# Fitting a minibinder to a DNA repair methyltransferase

The starting design was a 94-residue minibinder that laid its β-strands against a methylated-DNA--[protein]-cysteine S-methyltransferase from Actinomycetes. All structures and binding outcomes here were predicted from modeled complexes, and none was measured.

Target sequence: MEVFKQTREWLAAYFAGEHPGLAAAPALRPNGTPFQREVWNLVAEIPYGETMSYGELAAELAERRGGGCMAAQAVGGAVKRNPITIIVPCHRVVGAGRSFGGYGGRLDIKAALLEHEGVDLSRFDL

Starting binder sequence: SNPNFPPLVIAVPAINENGKRTYYTFEVEPDGVEIVGDYDDVDDEVYITPSEPLSKEAQKIVDRLKKKLEKAKDKSPKEIKKIIKEYAKELIAL

Structure prediction before any mutation:
């Protein structure tokens, strides 16, 4: 019943500079395949003000599956399809090294979100 | 768990509707094949990741699929999906 209110409150806290984390987030169940949801759940665990690369996410997914390899390219595709931006913080996912990664053509929004979170953008080739 | 056909995640380069080379991610299960993502950072490799280890028989089929996909890099994602569905039928038949 209160998903819209919880979402507004979470976003208000986030933009006010608070770190409302996953525990305060509404219980959202985005439509997606099992693989997509697995990736989005990992993305949701990236802490405020931190980043992970596509390769690091792929390695973490492989480890949770009991080992083996997972291609960063497969994870990158699923990250791009995230239906709940900001709350599932795909803006915190970057490329290897100095690569900034994408954000649906809106790199200005990605940069603003990361700057809001205190990430030093000078480490990326923008 | 089904070692003859656990869910597979396939990342394969293809040519999109605009003529650009793009990675497409397919999720492959006994009940269907779906495109679950696309990604522009292409290194021209084909990646097939089963969710669990494959049986010997399934591994042979997946190895043939990988070789087929490696030769299909200039095809559309729709054509790639048809190829994947063809080999999925072989996995179902195990």
């Amino acid at each position: 019943m209160e998903v819209f209110k919880q979402t507004r409150e979470w976003l208000a806290a986030y933009f006010a500079g608070e770190h409302p984390g996953l525990a305060a987030a509404p219980a959202l169940r985005p439509n997606g395949t099992p693989f997509q949801r697995e990736v989005w759940n990992l993305v949701a665990e990236i802490p405020y003000g931190e980043t992970m690369s596509y390769g690091e996410l792929a390695a973490e997914l492989a480890e949770r599956r009991g080992g083996g390899c997972m291609a960063a390219q497969a994870v990158g595709g699923a990250v791009k399809r995230n239906p709940i931006t900001i709350i599932v913080p795909c803006h915190r996912v970057v490329g290897a090294g100095r690569s900034f990664g994408g954000y649906g053509g809106r790199l200005d929004i990605k940069a603003a979100l990361l700057e809001h979170e205190g990430v030093d953008l000078s480490r990326f080739d923008l | 768990s089904n070692p003859n056909f656990p869910p597979l995640v396939i990342a394969v380069p293809a040519i999109n509707e605009n003529g650009k080379r793009t990675y497409y991610t397919f999720e492959v299960e006994p009940d269907g094949v779906e495109i679950v993502g696309d990604y522009d950072d292409v290194d021209d490799e084909v990646y097939i990741t089963p969710s669990e280890p494959l049986s010997k028989e399934a591994q042979k089929i997946v190895d043939r699929l990988k070789k087929k996909l490696e030769k299909a890099k200039d095809k559309s994602p729709k054509e790639i999906k048809k190829i994947i569905k063809e080999y999925a039928k072989e996995l179902i038949a195990l």

At one end of the interface, binder Val9 and Glu27 packed on target Phe35, and Glu27 also hydrogen-bonded to target Thr33 and the Phe35 backbone. Nearby, binder Val36 met target Thr33 and Gln36. Binder Ala11 and Thr25 covered target Ala74, while binder Tyr23, Tyr39 and Asp43 gathered around target Gln73. Binder Asp38 formed salt bridges with target Lys80 and Arg81, and binder Tyr47 and Thr49 lay along the target loop from Cys69 to Ala71.

Each trial mutated the binder of the current lead, meaning the best design so far, which was initially the starting design.

## Trial 1

With Val9Gly and Glu34Ile, the binder was predicted to bind the target more loosely, and neither mutation was kept. Val9, on strand 1, had packed against target Phe35, whereas Glu34, on strand 3, only grazed target Thr33. The variant could not be placed with confidence. Glycine removes the nonpolar side chain and favors strands less than valine does, making it the likelier cause.

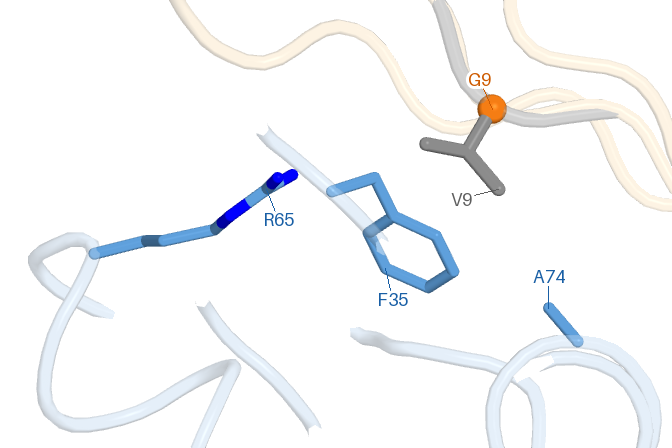
Val9Gly is overlaid on the earlier pose near target Phe35, Arg65 and Ala74, with the old side chain gray, the new one orange and target residues blue. Only one of the repeated predictions is pictured each time, with dashes for its possible hydrogen bonds; the text follows the consensus of the predictions, so the two can differ.

## Trial 2

The Glu29Thr and Glu34His variant was compared with the current lead, and its predicted binding was judged better. The glutamates, on strands 2 and 3, had brushed target Pro34 and Thr33, respectively. Neither replacement made a lasting contact, so the contacts did not explain the gain, although shedding negative charge may have helped. This variant became the current lead.

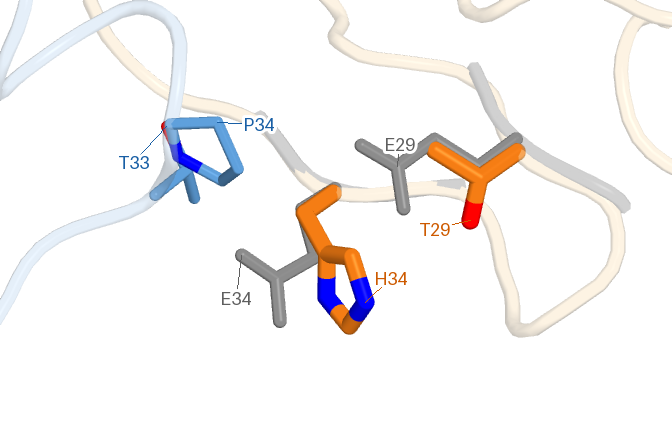
Glu29Thr and Glu34His are shown with target Thr33 and Pro34.

## Trial 3

Computationally, the binder carrying Tyr23His and Glu27Tyr bound very unfavorably compared with the current lead, and it was discarded. On strand 2, Tyr23 had packed on target Gln73, and Glu27 had hydrogen-bonded to target Thr33 and the Phe35 backbone. No reliable pose emerged. Histidine offers less packing surface, and a bulky tyrosine probably could not reproduce the carboxylate's bonds.

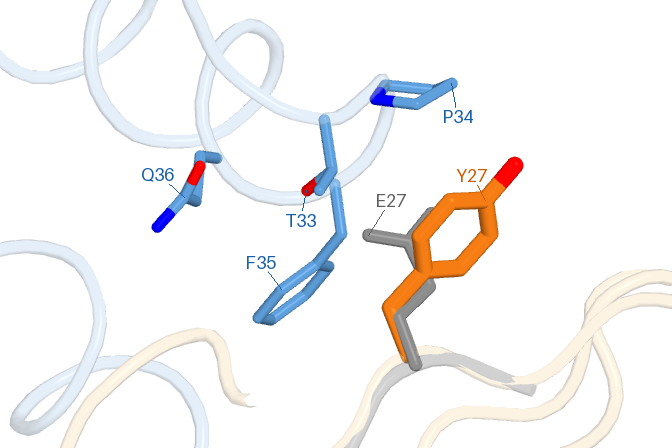
Glu27Tyr is overlaid on the earlier pose beside target Thr33, Pro34, Phe35 and Gln36.

## Trial 4

Ala11Arg and Gly37Ala were predicted to loosen binding greatly and were dropped. Ala11, on strand 1, had rested on target Ala74, and Gly37, on strand 3, had skimmed target Gly77, Ala78 and Arg81. The variant's placement was uncertain. Small residues let a sheet approach a helix closely, so the long arginine or the added methyl group may have held the surfaces apart.

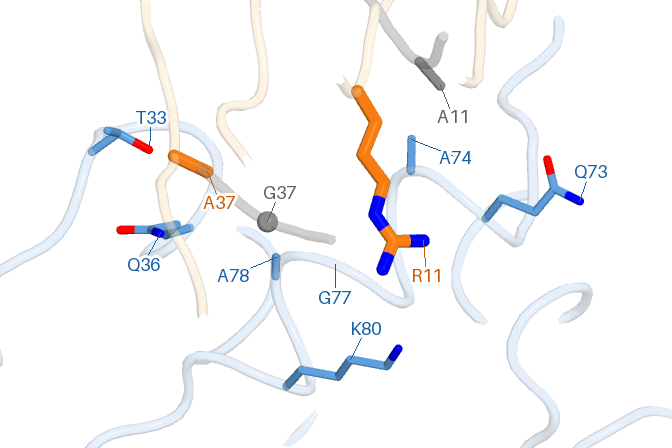
Ala11Arg and Gly37Ala are shown with target residues including Ala74, Gly77 and Ala78.

## Trial 5

The Glu27Ile and Asp43Asn variant was assessed next. Its predicted binding was far worse, and the current lead stood. The loop residue Asp43 had hydrogen-bonded to target Gln73, which asparagine could in principle also do. Isoleucine, however, has no polar group to replace Glu27's bonds to target Thr33 and Phe35. That loss seemed the likelier reason no dependable pose was found.

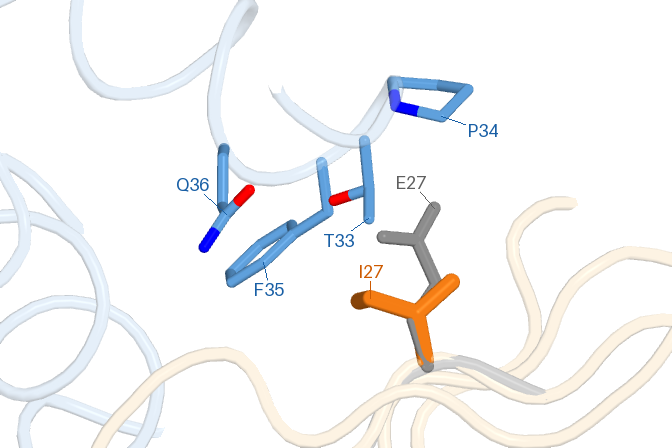
Glu27Ile is overlaid on the earlier pose near target Thr33, Phe35 and Gln36.

## Trial 6

In the calculations, the binder with Ile35Ser and Gly37Asp compared very poorly with the current lead and was set aside. Both strand 3 residues had lightly touched target Arg81, and Gly37 also lay near target Gly77 and Ala78. The variant had no convincing pose. Aspartate might have paired with the arginine but perhaps lacked room, and serine may have destabilized the strand.

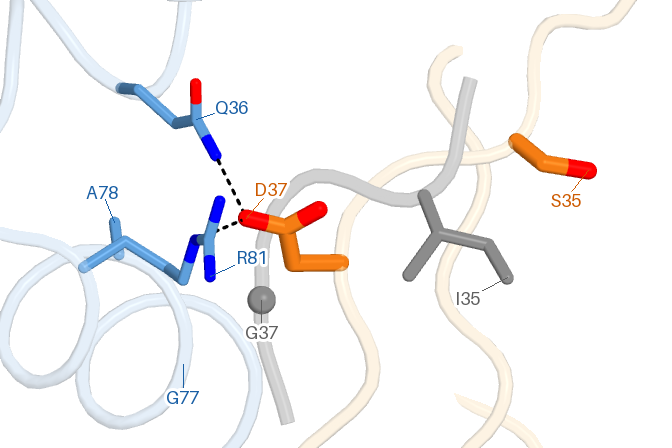
Ile35Ser and Gly37Asp are shown with target Gln36, Gly77, Ala78 and Arg81.

## Trial 7

With Glu27Met and Tyr47Leu, the binder was expected to hold the target much more loosely, so neither was retained. Tyr47, on strand 4, had packed on target Ala71 and Gln73, and leucine offers less reach. Methionine resembles glutamate in length but is a poor hydrogen-bond partner for target Thr33 and the Phe35 backbone. Either change could explain why the pose became uncertain.

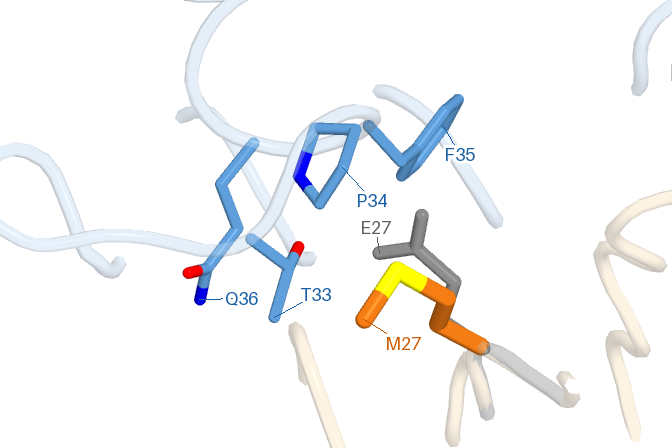
Glu27Met is overlaid on the earlier pose near target Thr33, Pro34 and Phe35.

## Trial 8

The Thr25Asn and Glu27Asp variant was weighed against the current lead. Its predicted binding was much worse, and it was not kept. Thr25, on strand 2, had packed on target Ala74 and hydrogen-bonded to its backbone. The variant could not be positioned reliably. Asparagine lacks threonine's methyl group, while aspartate, one carbon shorter than glutamate, may have fallen short of target Thr33 and Phe35.

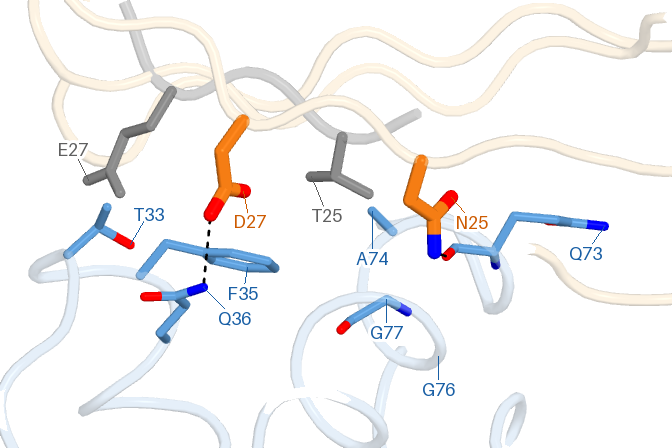
Thr25Asn and Glu27Asp are shown with target residues including Thr33, Phe35 and Ala74.

## Trial 9

Computationally, the binder carrying Glu27Leu and Tyr39Leu bound far less favorably than the current lead, which remained in place. Tyr39, on strand 3, had covered target Tyr54, Gln73 and Gly76. No trustworthy pose showed whether leucine could do likewise. Leucine at position 27 could not form side-chain hydrogen bonds, so the result said little about position 39 alone.

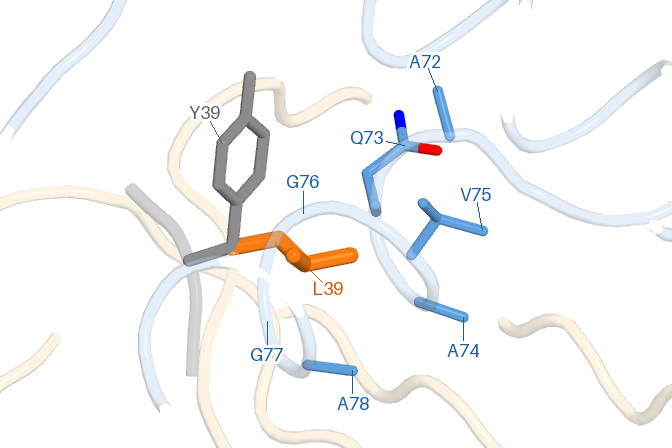
Tyr39Leu is overlaid on the earlier pose near target Gln73, Gly76 and Gly77.

## Trial 10

With Ala11Ser and Tyr39Asp, the binder was predicted to bind more tightly, and it became the current lead. Ala11 had packed on target Ala74, whereas Ser11 only brushed it and Ala71. Asp39 retained packing on target Gln73 but gave up the tyrosine's contacts with target Tyr54 and Gly76.

Neighboring contacts shifted too. Binder Tyr23 gained packing on target Ala71, and the backbones of binder Asp38 and Asp41 bonded to target Lys80 and Gln73, respectively. Binder Asp38 lost its salt bridge to Lys80, and binder Asp43 lost its bond to Gln73. Removing the ring may have let the binder settle differently, although neither mutation was tested alone.

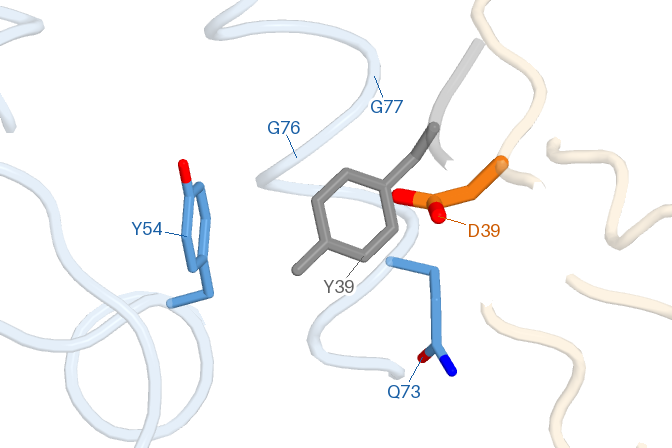
Tyr39Asp is shown with target Tyr54, Gln73, Gly76 and Gly77.

## Trial 11

The Pro7Tyr, Arg21Pro and Asp43Ser variant was set against the current lead. Its predicted binding was judged better, and all three mutations were carried forward. Pro7, in a loop, had grazed target Arg65, whereas Tyr7 packed on target Pro34. Position 21, on strand 2, made no persistent contact before or after, and position 43 still just touched target Gln73.

Elsewhere, binder Thr49 gained packing on target Ala62, and binder Pro53 on target Gly66. Aromatic rings stack well on proline, making Tyr7 a plausible but unproven contributor.

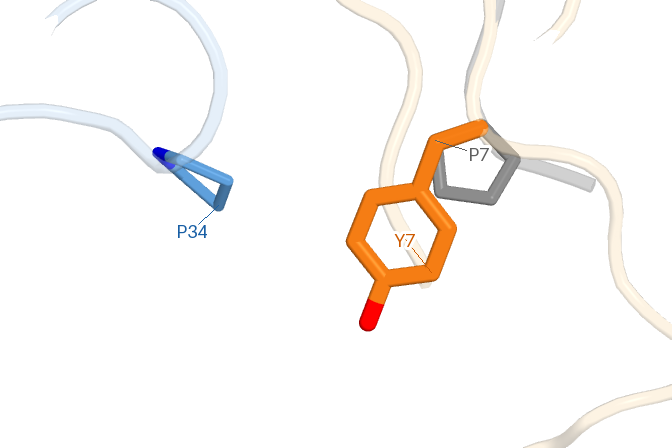
Pro7Tyr is shown with target Pro34.

## Trial 12

In the model, the binder carrying Asp38Glu and Glu52Arg bound favorably compared with the current lead and replaced it. Asp38, on strand 3, had made a backbone hydrogen bond to target Lys80 and a salt bridge with target Arg81, whereas Glu38 merely brushed Lys80. The loop residue at position 52 grazed target Arg65 both before and after. These contacts did not account for the improvement.

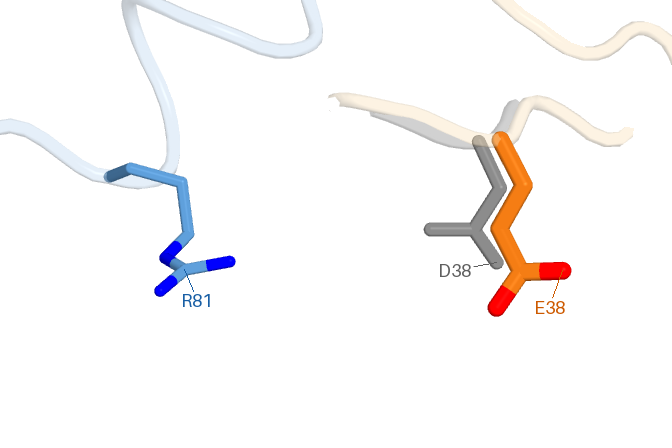
Asp38Glu is shown with target Arg81.

## Trial 13

Glu27Gln and Asp41Glu were predicted to weaken binding sharply and were not adopted. The loop residue Asp41 had bonded to target Gln73 through its backbone, which glutamate shares. Glutamine keeps Glu27's shape but loses the charge and exchanges an acceptor oxygen for a donor. The lack of a reliable pose suggested that target Thr33 and Phe35 preferred a carboxylate, though altered loop geometry remained possible.

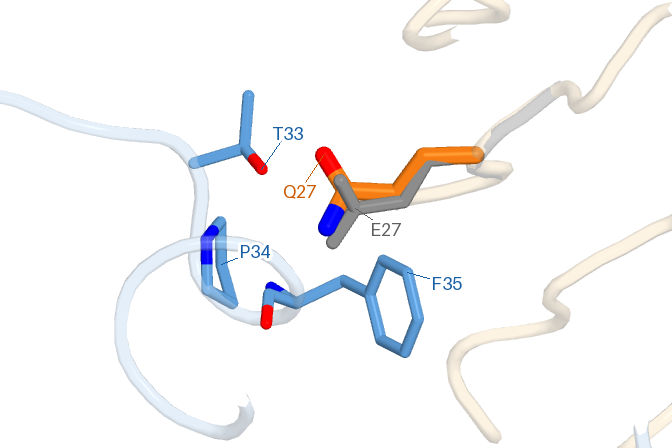
Glu27Gln is overlaid on the earlier pose beside target Thr33, Pro34 and Phe35.

## Trial 14

The Val9Tyr, Glu38Gln and Ser51Asn variant was evaluated, and its predicted binding was judged far worse, leaving the current lead unchanged. Binder Glu38 and the loop residue Ser51 had only skimmed target Lys80 and Arg65, respectively, while Val9 had packed on target Phe35. The variant's pose was unresolved. Tyrosine may have been too large for the space valine filled.

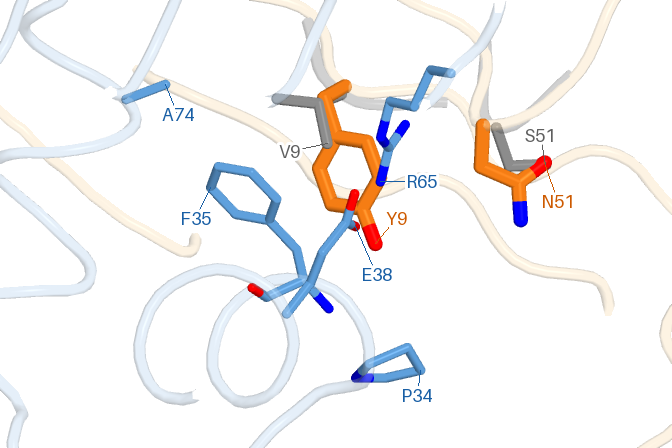
Val9Tyr and Ser51Asn are overlaid on the earlier pose near target Pro34, Phe35 and Arg65.

## Trial 15

Computationally, the binder with Glu27Ile and Asp39Ser fared much worse than the current lead and was discarded. Asp39 had packed on target Gln73, and the smaller serine might not reach it. Isoleucine again removed the group that bonded to target Thr33 and Phe35. As in trial 5, where it accompanied a different mutation, the binder could not be confidently placed.

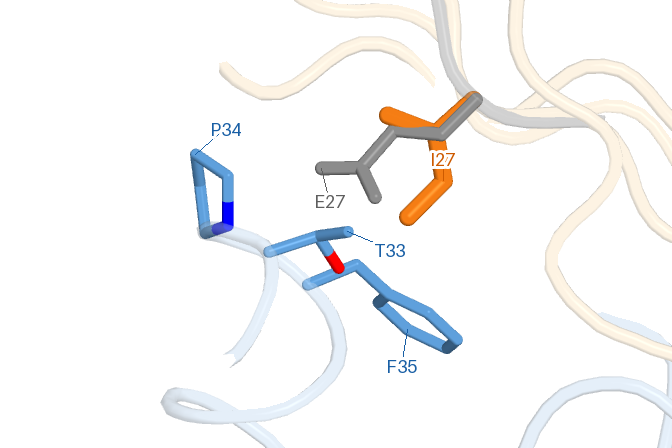
Glu27Ile is overlaid on the earlier pose next to target Thr33, Pro34 and Phe35.

## Trial 16

With Glu27Leu and Asp39Ser, the binder was predicted to bind far more loosely, and neither mutation was kept. Again no credible pose emerged. A differently branched nonpolar residue apparently could not replace Glu27's bonds to target Thr33 and Phe35 either. Because this trial and the preceding one shared Asp39Ser, a penalty near target Gln73 could not be excluded.

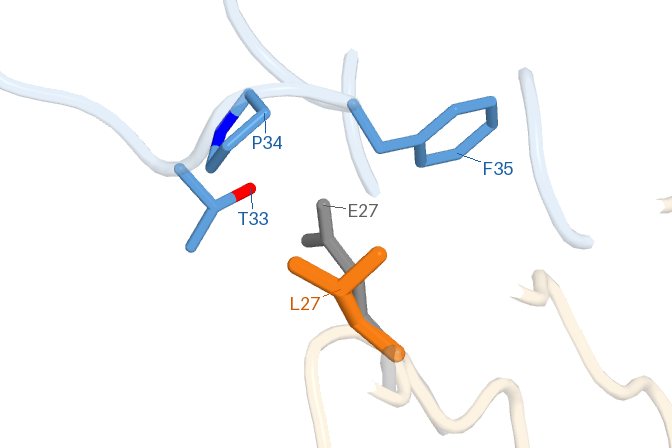
Glu27Leu is overlaid on the earlier pose near target Thr33, Pro34 and Phe35.

## Trial 17

The Tyr23Met and Val42Thr variant was compared with the current lead. Its predicted binding was far worse, and it was dropped. Tyr23 had packed on both target Ala71 and Gln73, but Met23 kept only Gln73. In the loop, Thr42 grazed Gln73 just as Val42 had. The lost contact suggested that a broad, rigid ring covered this surface better than a flexible chain.

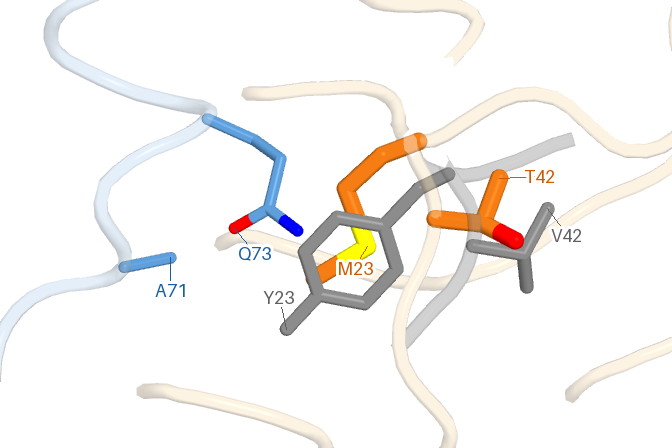
Tyr23Met and Val42Thr are shown with target Ala71 and Gln73.

## Trial 18

In the calculations, the binder carrying Val9Gln and Thr29Leu bound very unfavorably, and the current lead stayed. Thr29 had lightly touched target Pro34, while Val9 had packed on target Phe35. The variant had no dependable pose. Glutamine would bring a polar amide to a nonpolar contact. Together with the glycine and tyrosine results, this suggested that position 9 favored a compact hydrophobic residue.

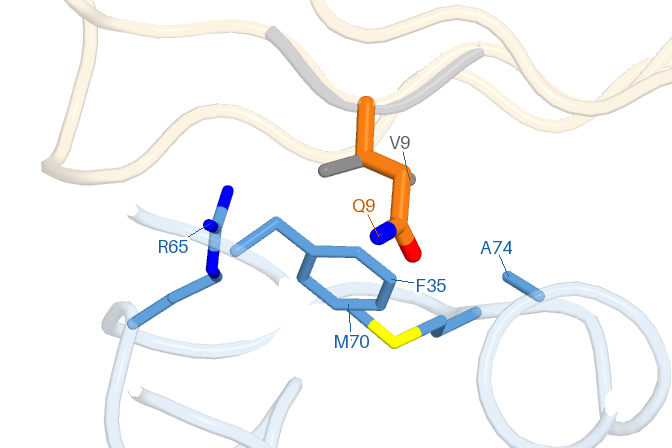
Val9Gln is overlaid on the earlier pose near target Phe35, Arg65, Met70 and Ala74.

## Trial 19

Pro-facing Tyr7 and strand residue Glu27 were changed by Tyr7Val and Glu27Phe, which were predicted to loosen binding greatly and were not retained. Valine removed the ring that had packed on target Pro34, and phenylalanine removed the carboxylate that had bonded to target Thr33 and Phe35. The binder could not be placed reliably, so any aromatic contact with Phe35 apparently did not compensate.

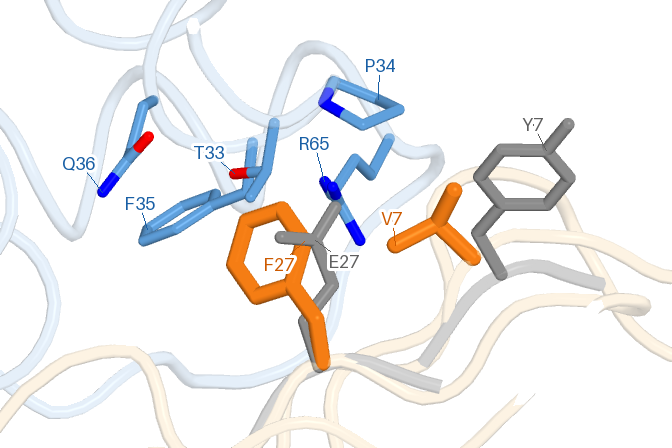
Tyr7Val and Glu27Phe are overlaid on the earlier pose near target Thr33, Pro34 and Phe35.

## What the target wants from a binder

The best design came from trial 12. It had a confidently modeled interface and was predicted to bind far better than the starting design. It carried Pro7Tyr, Ala11Ser, Arg21Pro, Glu29Thr, Glu34His, Asp38Glu, Tyr39Asp, Asp43Ser and Glu52Arg.

Final binder sequence: SNPNFPYLVISVPAINENGKPTYYTFEVTPDGVHIVGEDDDVSDEVYITPSRPLSKEAQKIVDRLKKKLEKAKDKSPKEIKKIIKEYAKELIAL

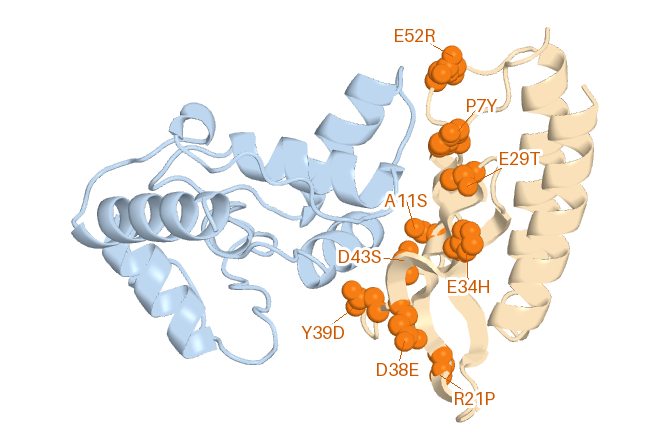
The final complex shows the target in pale blue, the binder in pale orange and side chains differing from the start as orange spheres.

Because mutations always came in groups, the preferences at individual positions were inferences. The predictions most consistently favored glutamate at binder position 27, hydrogen-bonding to target Thr33 and the Phe35 backbone. Beside it, they favored a compact nonpolar Val9 on target Phe35 and, more tentatively, an aromatic Tyr7 on target Pro34.

Along target Ala71 to Ala74, they favored the ring of binder Tyr23, the short Thr25 and a small residue at position 11. Binder Asp39 and the Asp41 backbone met target Gln73. Binder Tyr47 packed along target Cys69 to Ala71, Thr49 packed on target Ala62 and Met70 while bonding to Arg65 and Cys69, and Pro53 rested on target Gly66. The initial salt bridges to target Lys80 and Arg81 appeared dispensable.

The predictions argued against replacing binder Glu27, even with aspartate or glutamine, and against glycine, tyrosine or glutamine at position 9. They also discouraged removing the tyrosine at position 23, putting arginine at position 11, or adding a side chain at Gly37.